The target is a bacterial DNA-binding response regulator.

Target sequence: MIYVSLVEDDDEIRETIKLLINKAEGYRCISDFRDCETAIPALQKEPPDVLLMDITLPGMSGIEGVRILSEKIPNLDIIMLTVHKSDEIIFDSLCAGACGYLMKNTPPQRLLEAIKEVVDGGSPMSTSIARKVITSFRVTKESPLTRRETEVLNELCKGKSYKIIAETLFVSEDTVHFHIKNIYRKLQVHSKSEAVAKAIREKLV

Starting minibinder sequence: GERPYSFIKKNGKRVDLVVEQEGDILTHNMVYGDKIYIVILDESDEDPDNPESLTKNPDMTGKDFMEFLQLLAKLKRANQ

Here is the predicted structure of the unmutated complex.
């Protein structure tokens, strides 16, 4: 039995999530709150296995609540469940002690799987979030392109088709398209001609 | 190239981090108490056919990796 608690100020959202958890076999919502101020003392008396925490709350923010709870209940696993997507908010949530970050539109089955993963000692943090944290310590790059993007651009500069580039680099054509899209974005160009010209002019290849 | 060392002192446990970058390869060597975290990111492998090029030391559990990420976030804020 996995015991779950929830902090969410919207009554309809809170009741919906509570019903979802209580309908699932092996899960039970043992407490729910509208704000951190009432949640914190109650959770200290009866801690769940997992806490779902919204960020935007009346009074104390969910991030501040996580910081306090992580200090007072160090073994409590806290998953942010929120509408916020910004990198800064994700970063602040991790700093405060959150061990997971999910969007409120996460499908119900994925929410239950994430709760179980955390209890089982896993990390329900997405790969993209982990990369953002790790790369935040990057110091210097000579080119905005990755090695693979540079390889693709070099073949493009040789006049090769996407199919031939894929064969040359031992990747799928979809992968070549992915890199070309990133190259165009990073170089702020909109065509092959522009990309090739900029690559030569700036010595990117 | 080599990167500067970053230090954070926190409630009886010290975090030491060395970040090394060579081309597209970024290596984080973190010491936290008795634990050593080594996480290597190869940025050249960011593609659909190879979406993850994150290498972690073999004894790092999922919980250890989460702790590593949380400590990195704290270090970044402490050095801003």

All structures and binding outcomes here are predicted by computation, not measured in a laboratory.

Q: In trial 1, does the M66T variant hold on to the target more tightly?

A: Seemingly yes; predicted binding improves. In the binder's helix, Met66 rests against target Cys99, Ser123 and Met125. Threonine gives up Met125 but keeps Cys99 and hydrogen-bonds to Ser123, suggesting that a short polar side chain suits this spot. A binder loop also gains hydrogen bonds to target Ser128 and Arg131. This variant becomes the working design.

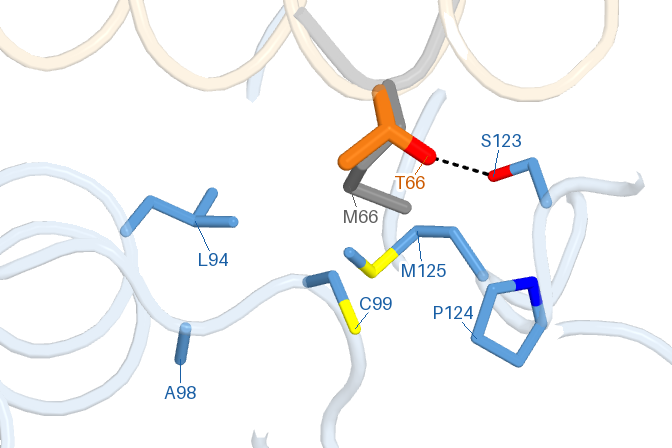
M66T, with the old side chain in gray, the new in orange, and target residues including Cys99, Ser123 and Met125 in blue. Each close-up shows one of several predicted models, with close polar atoms joined by dashes; some don't hold up in repeat predictions, and the text doesn't count them.

Q: In trial 2, does R77Y improve binding, or is it a liability?

A: It's a predicted liability. The binder's helical Arg77 forms salt bridges with target Glu88 and Asp92. Tyrosine still touches target Phe91 and Cys95 and hydrogen-bonds to Asp92, but lacks the positive charge this acidic patch appears to prefer. Arg77 stays.

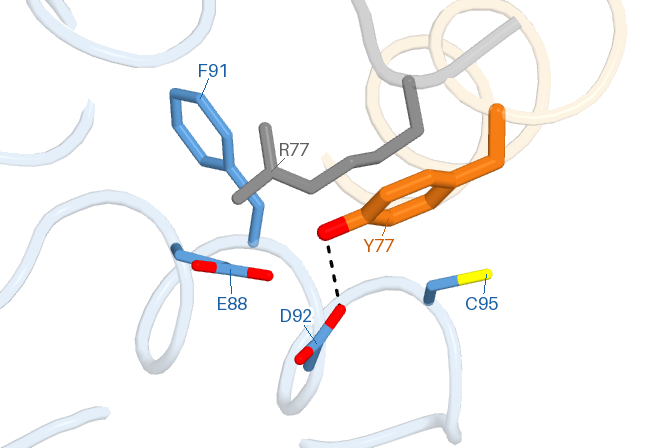
R77Y beside target Glu88, Phe91, Asp92 and Cys95.

Q: Quick sanity check on trial 3, G1M with V19M and L54N: gain, loss, or wash?

A: A large predicted loss. Among these binder strand residues, Gly1 grazes target Val139, Val19 contacts target Phe137, and Leu54 meets target Thr127. The variant cannot be placed reliably on the target, so its contacts offer no explanation. All three mutations are dropped.

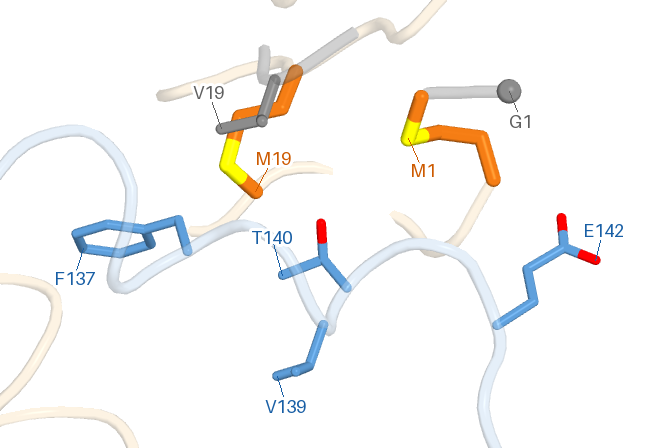
V19M and G1M near target Phe137, Val139 and Thr140.

Q: In trial 4, does the variant with L72F and K74R grip the target more tightly?

A: Seemingly not; its modelled grip loosens sharply. On the binder's helix, Phe72 keeps leucine's contacts with target Val133, Ile134 and Phe137, while Arg74 stays against target Cys95 and adds a hydrogen bond to its backbone. However, binder Val19, Gln21 and Leu26 lose contacts. Extra bulk may displace those strand residues, though neither mutation can be blamed alone. Neither is kept.

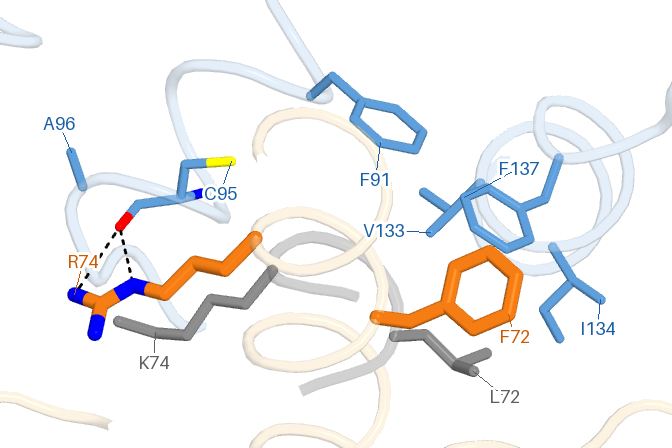
L72F and K74R with target Cys95, Val133, Ile134 and Phe137.

Q: In trial 5, does R3K help binding, or is it a liability?

A: Neither; it's predicted to be about neutral. Arg3, on the binder's first strand, only skims target Arg138, Val139 and Thr140, and lysine just brushes Val139. Exchanging positive side chains at this fringe seems to matter little. Arg3 remains.

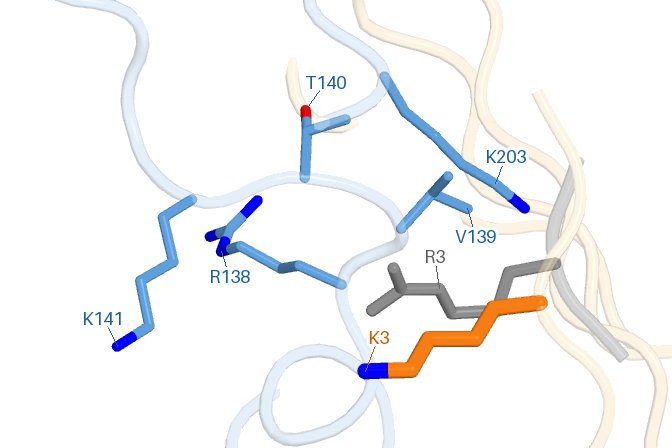
R3K near target Arg138, Val139 and Thr140.

Q: Quick check on trial 6, Q70S with A73V: gain, loss, or wash?

A: A computed loss. From the binder's helix, Gln70 hydrogen-bonds to the backbone of target Gly97 and Ala98; the shorter serine bonds to that of Leu94 instead. Valine at binder position 73 keeps target Phe91 but trades Leu94 for Cys95, and binder Lys76 loses its hydrogen bond to target Ser136. Shorter reach, crowding or both could be responsible. The working design is unchanged.

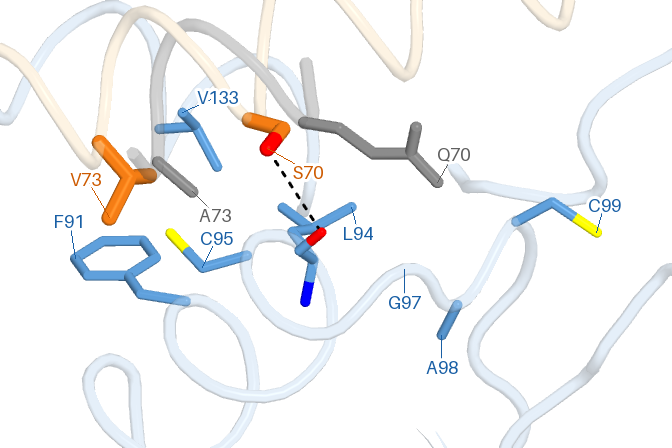
A73V and Q70S with target Phe91, Leu94, Cys95, Gly97 and Ala98.

Q: In trial 7, does the variant with L69Y and R77Y hold on more tightly?

A: Seemingly not; its predicted hold is far weaker, and no dependable bound arrangement emerges. The binder's helical Leu69 had nestled among target Met125, Ala130 and Val133. R77Y alone does less harm, which suggests that a bulky, partly polar tyrosine fits this hydrophobic site poorly. Both mutations are set aside.

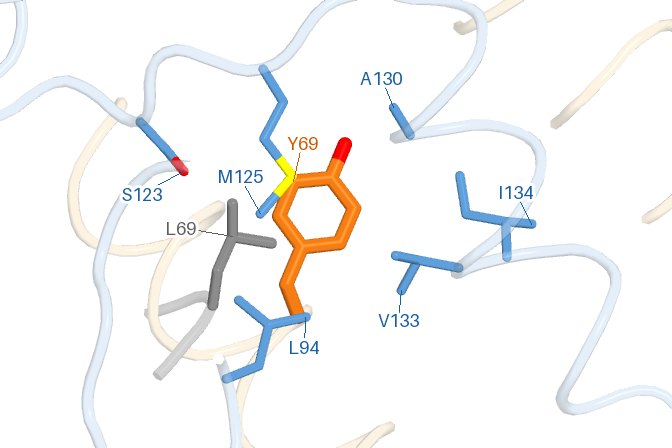
L69Y among target Met125, Ala130 and Val133.

Q: In trial 8, does K63I improve binding, or is it a liability?

A: It's a severe liability in the prediction. Early in the binder's helix, Lys63 makes a salt bridge with target Asp77 and a backbone hydrogen bond with target Gly121. Isoleucine removes the charge, a plausible cause, although the variant's placement is too uncertain to show new contacts. Lys63 stays.

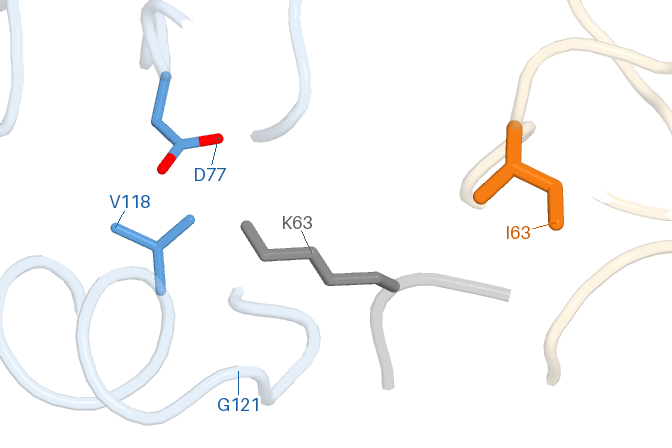
K63I laid onto the earlier design's pose, near target Asp77, Val118 and Gly121.

Q: Quick sanity check on trial 9, D45I with L54I: gain, loss, or wash?

A: A predicted gain. Binder loop position 45 keeps its hydrogen bond to target Arg131, made through the binder's backbone. On a binder strand, Leu54 touches only target Thr127, whereas Ile54 also reaches Arg131 and Ile134. That broader packing may explain the gain, but the mutations are not tested separately. Both join the working design.

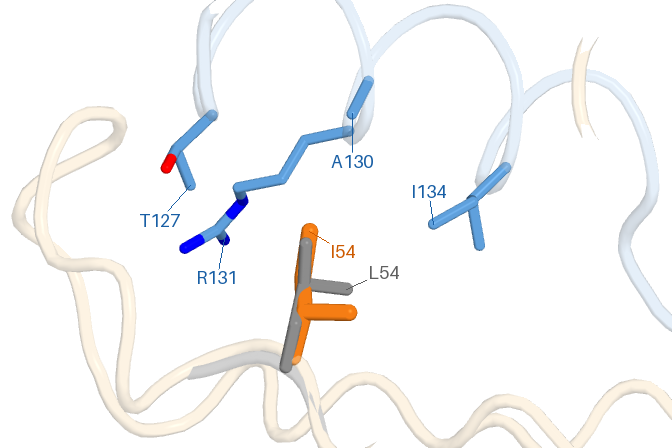
L54I with target Thr127, Ala130, Arg131 and Ile134.

Q: In trial 10, does the variant with R3Y, D49T and F65L hold the target more tightly?

A: Seemingly not; its computed grip loosens. Tyr3 on the binder's strand gains packing against target Val139, but Thr49 in the loop loses aspartate's hydrogen bond to target Ser128. In the helix, Leu65 gives up phenylalanine's contact with target Ala130. These losses may outweigh the added packing, and none of the mutations is kept.

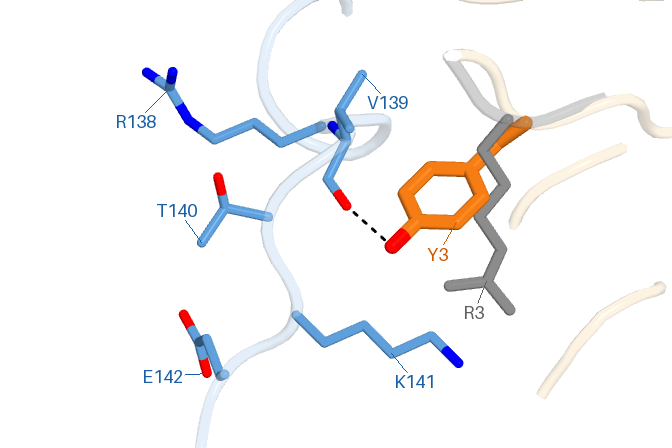
R3Y beside target Arg138, Val139 and Thr140.

Q: In trial 11, do E20R, D49E and K74E improve binding, or are they a liability?

A: They improve predicted binding. The binder's longer Glu49 preserves the loop's hydrogen bond to target Ser128 and adds packing there. Arg20, on a binder strand, still scarcely reaches target Val139, and Glu74 in the helix still meets target Cys95. The extra reach may help, but so might the charge reversals. All three enter the working design.

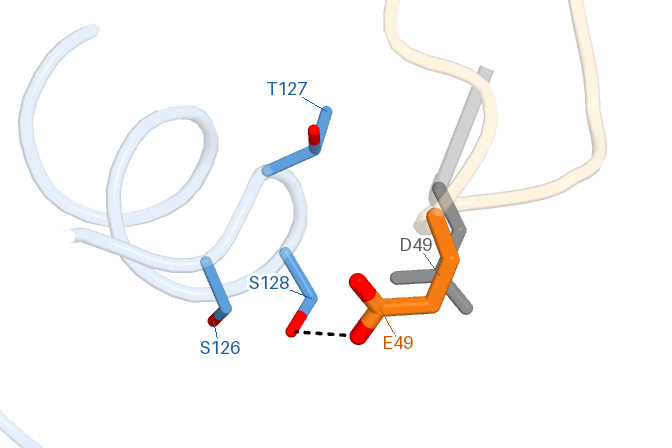
D49E beside target Ser126, Thr127 and Ser128.

Q: Quick check on trial 12, L75Y: gain, loss, or wash?

A: A modelled loss. Leucine and tyrosine at this binder helix position both lie against target Phe137, and the variant even adds hydrogen bonds elsewhere, to target Arg138. The contacts do not explain the decline. Leu75 stays.

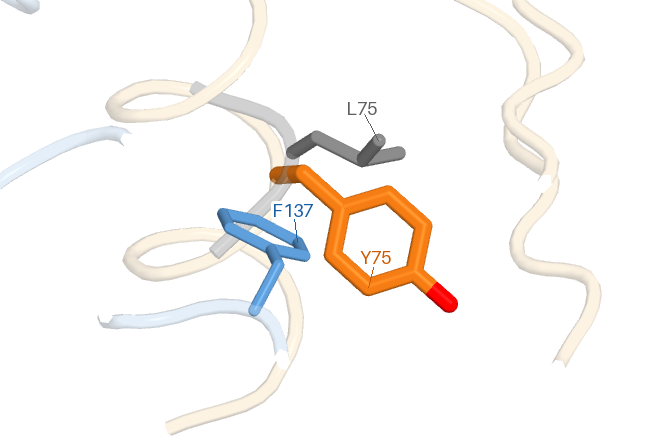
L75Y beside target Phe137.

Q: In trial 13, does the A73E variant hold on more tightly?

A: Seemingly not; its predicted grip loosens greatly. The binder's helical Ala73 tucks against target Phe91 and Leu94. Glutamate swaps Leu94 for Cys95, as valine does in trial 6, and several binder strand contacts shift. This hydrophobic spot probably accommodates neither the size nor the charge. Ala73 remains.

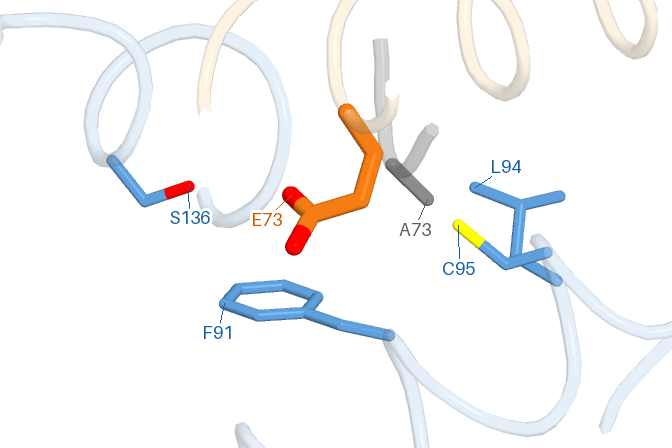
A73E with target Phe91, Leu94, Cys95 and Ser136.

Q: In trial 14, does G62D improve binding, or is it a liability?

A: It's a major predicted liability. Gly62, early in the binder's helix, forms a backbone-to-backbone hydrogen bond with target Gly121. Aspartate loses that bond and touches target Gly122, while binder Lys63 loses its salt bridge to target Asp77. Having no side chain may be what lets glycine approach so closely. Gly62 stays.

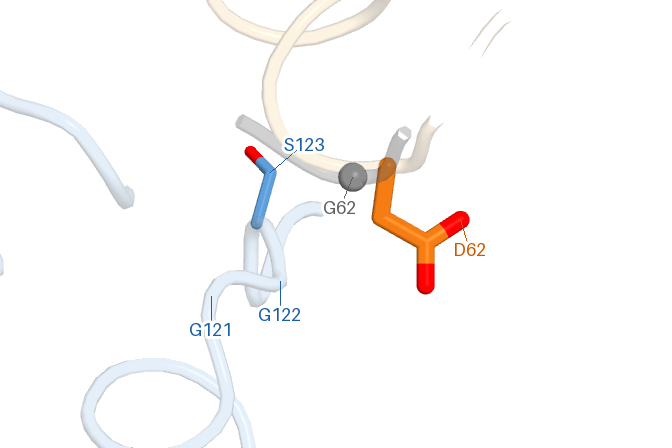
G62D beside target Gly121, Gly122 and Ser123.

Q: Quick sanity check on trial 15, H28V: gain, loss, or wash?

A: A computed wash. His28, on a binder strand, touches target Ile134 and Phe137 and hydrogen-bonds to the Ile134 backbone. Valine hardly reaches Ile134, but new contacts may compensate, including a hydrogen bond from binder Gln21 to the backbone of target Val139. The working design keeps His28.

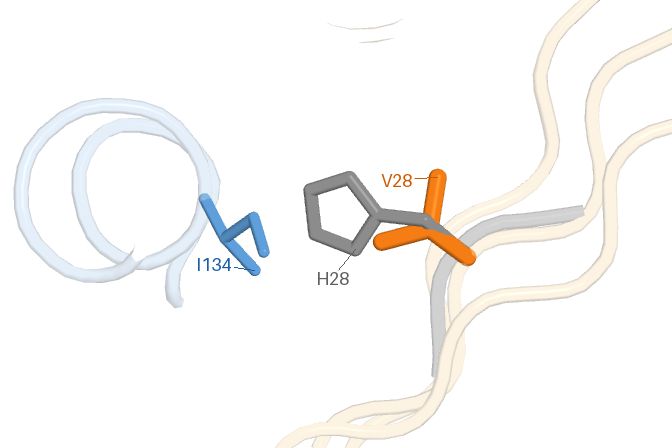
H28V near target Ile134, with the old binder laid onto the new pose.

The best design overall carries E20R, D45I, D49E, L54I, M66T and K74E. It is predicted to bind far better than the start, with a confidently modelled interface.

Final sequence: GERPYSFIKKNGKRVDLVVRQEGDILTHNMVYGDKIYIVILDESIEDPENPESITKNPDMTGKDFTEFLQLLAELKRANQ

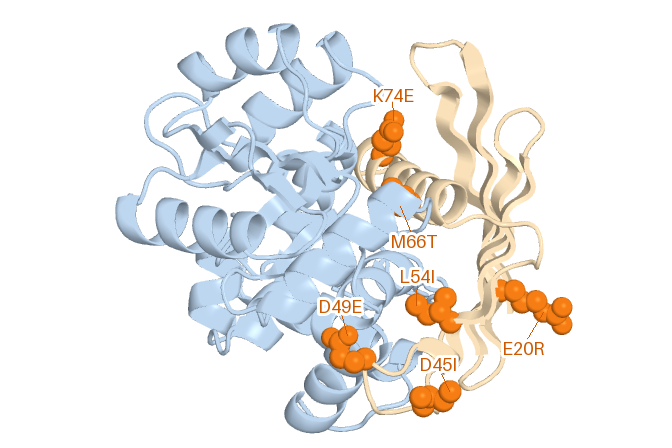
The final complex, with the target in pale blue, the binder in pale orange, and side chains that differ from the start as orange spheres.

For this target, the predictions favor hydrophobic coverage of its Ala130, Val133, Ile134 and Phe137, supplied by binder Phe65, Leu69, Leu72 and Leu75 together with strand residues such as Val19 and Ile54. They favor small binder residues where the chains come close: Gly62 at target Gly121, and Ala73 against target Phe91 and Leu94.

Around that core, they favor positive binder side chains at 63 and 77, facing target Asp77 and Asp92, and a threonine at 66 for target Ser123. Binder Gln70, reaching the target backbone, and Glu49, reaching target Ser128, also appear suitable, though that evidence comes from combined mutations. The changes to avoid are those that remove the salt bridges, enlarge positions 62 or 73, or put aromatic rings in place of the helix's interface leucines.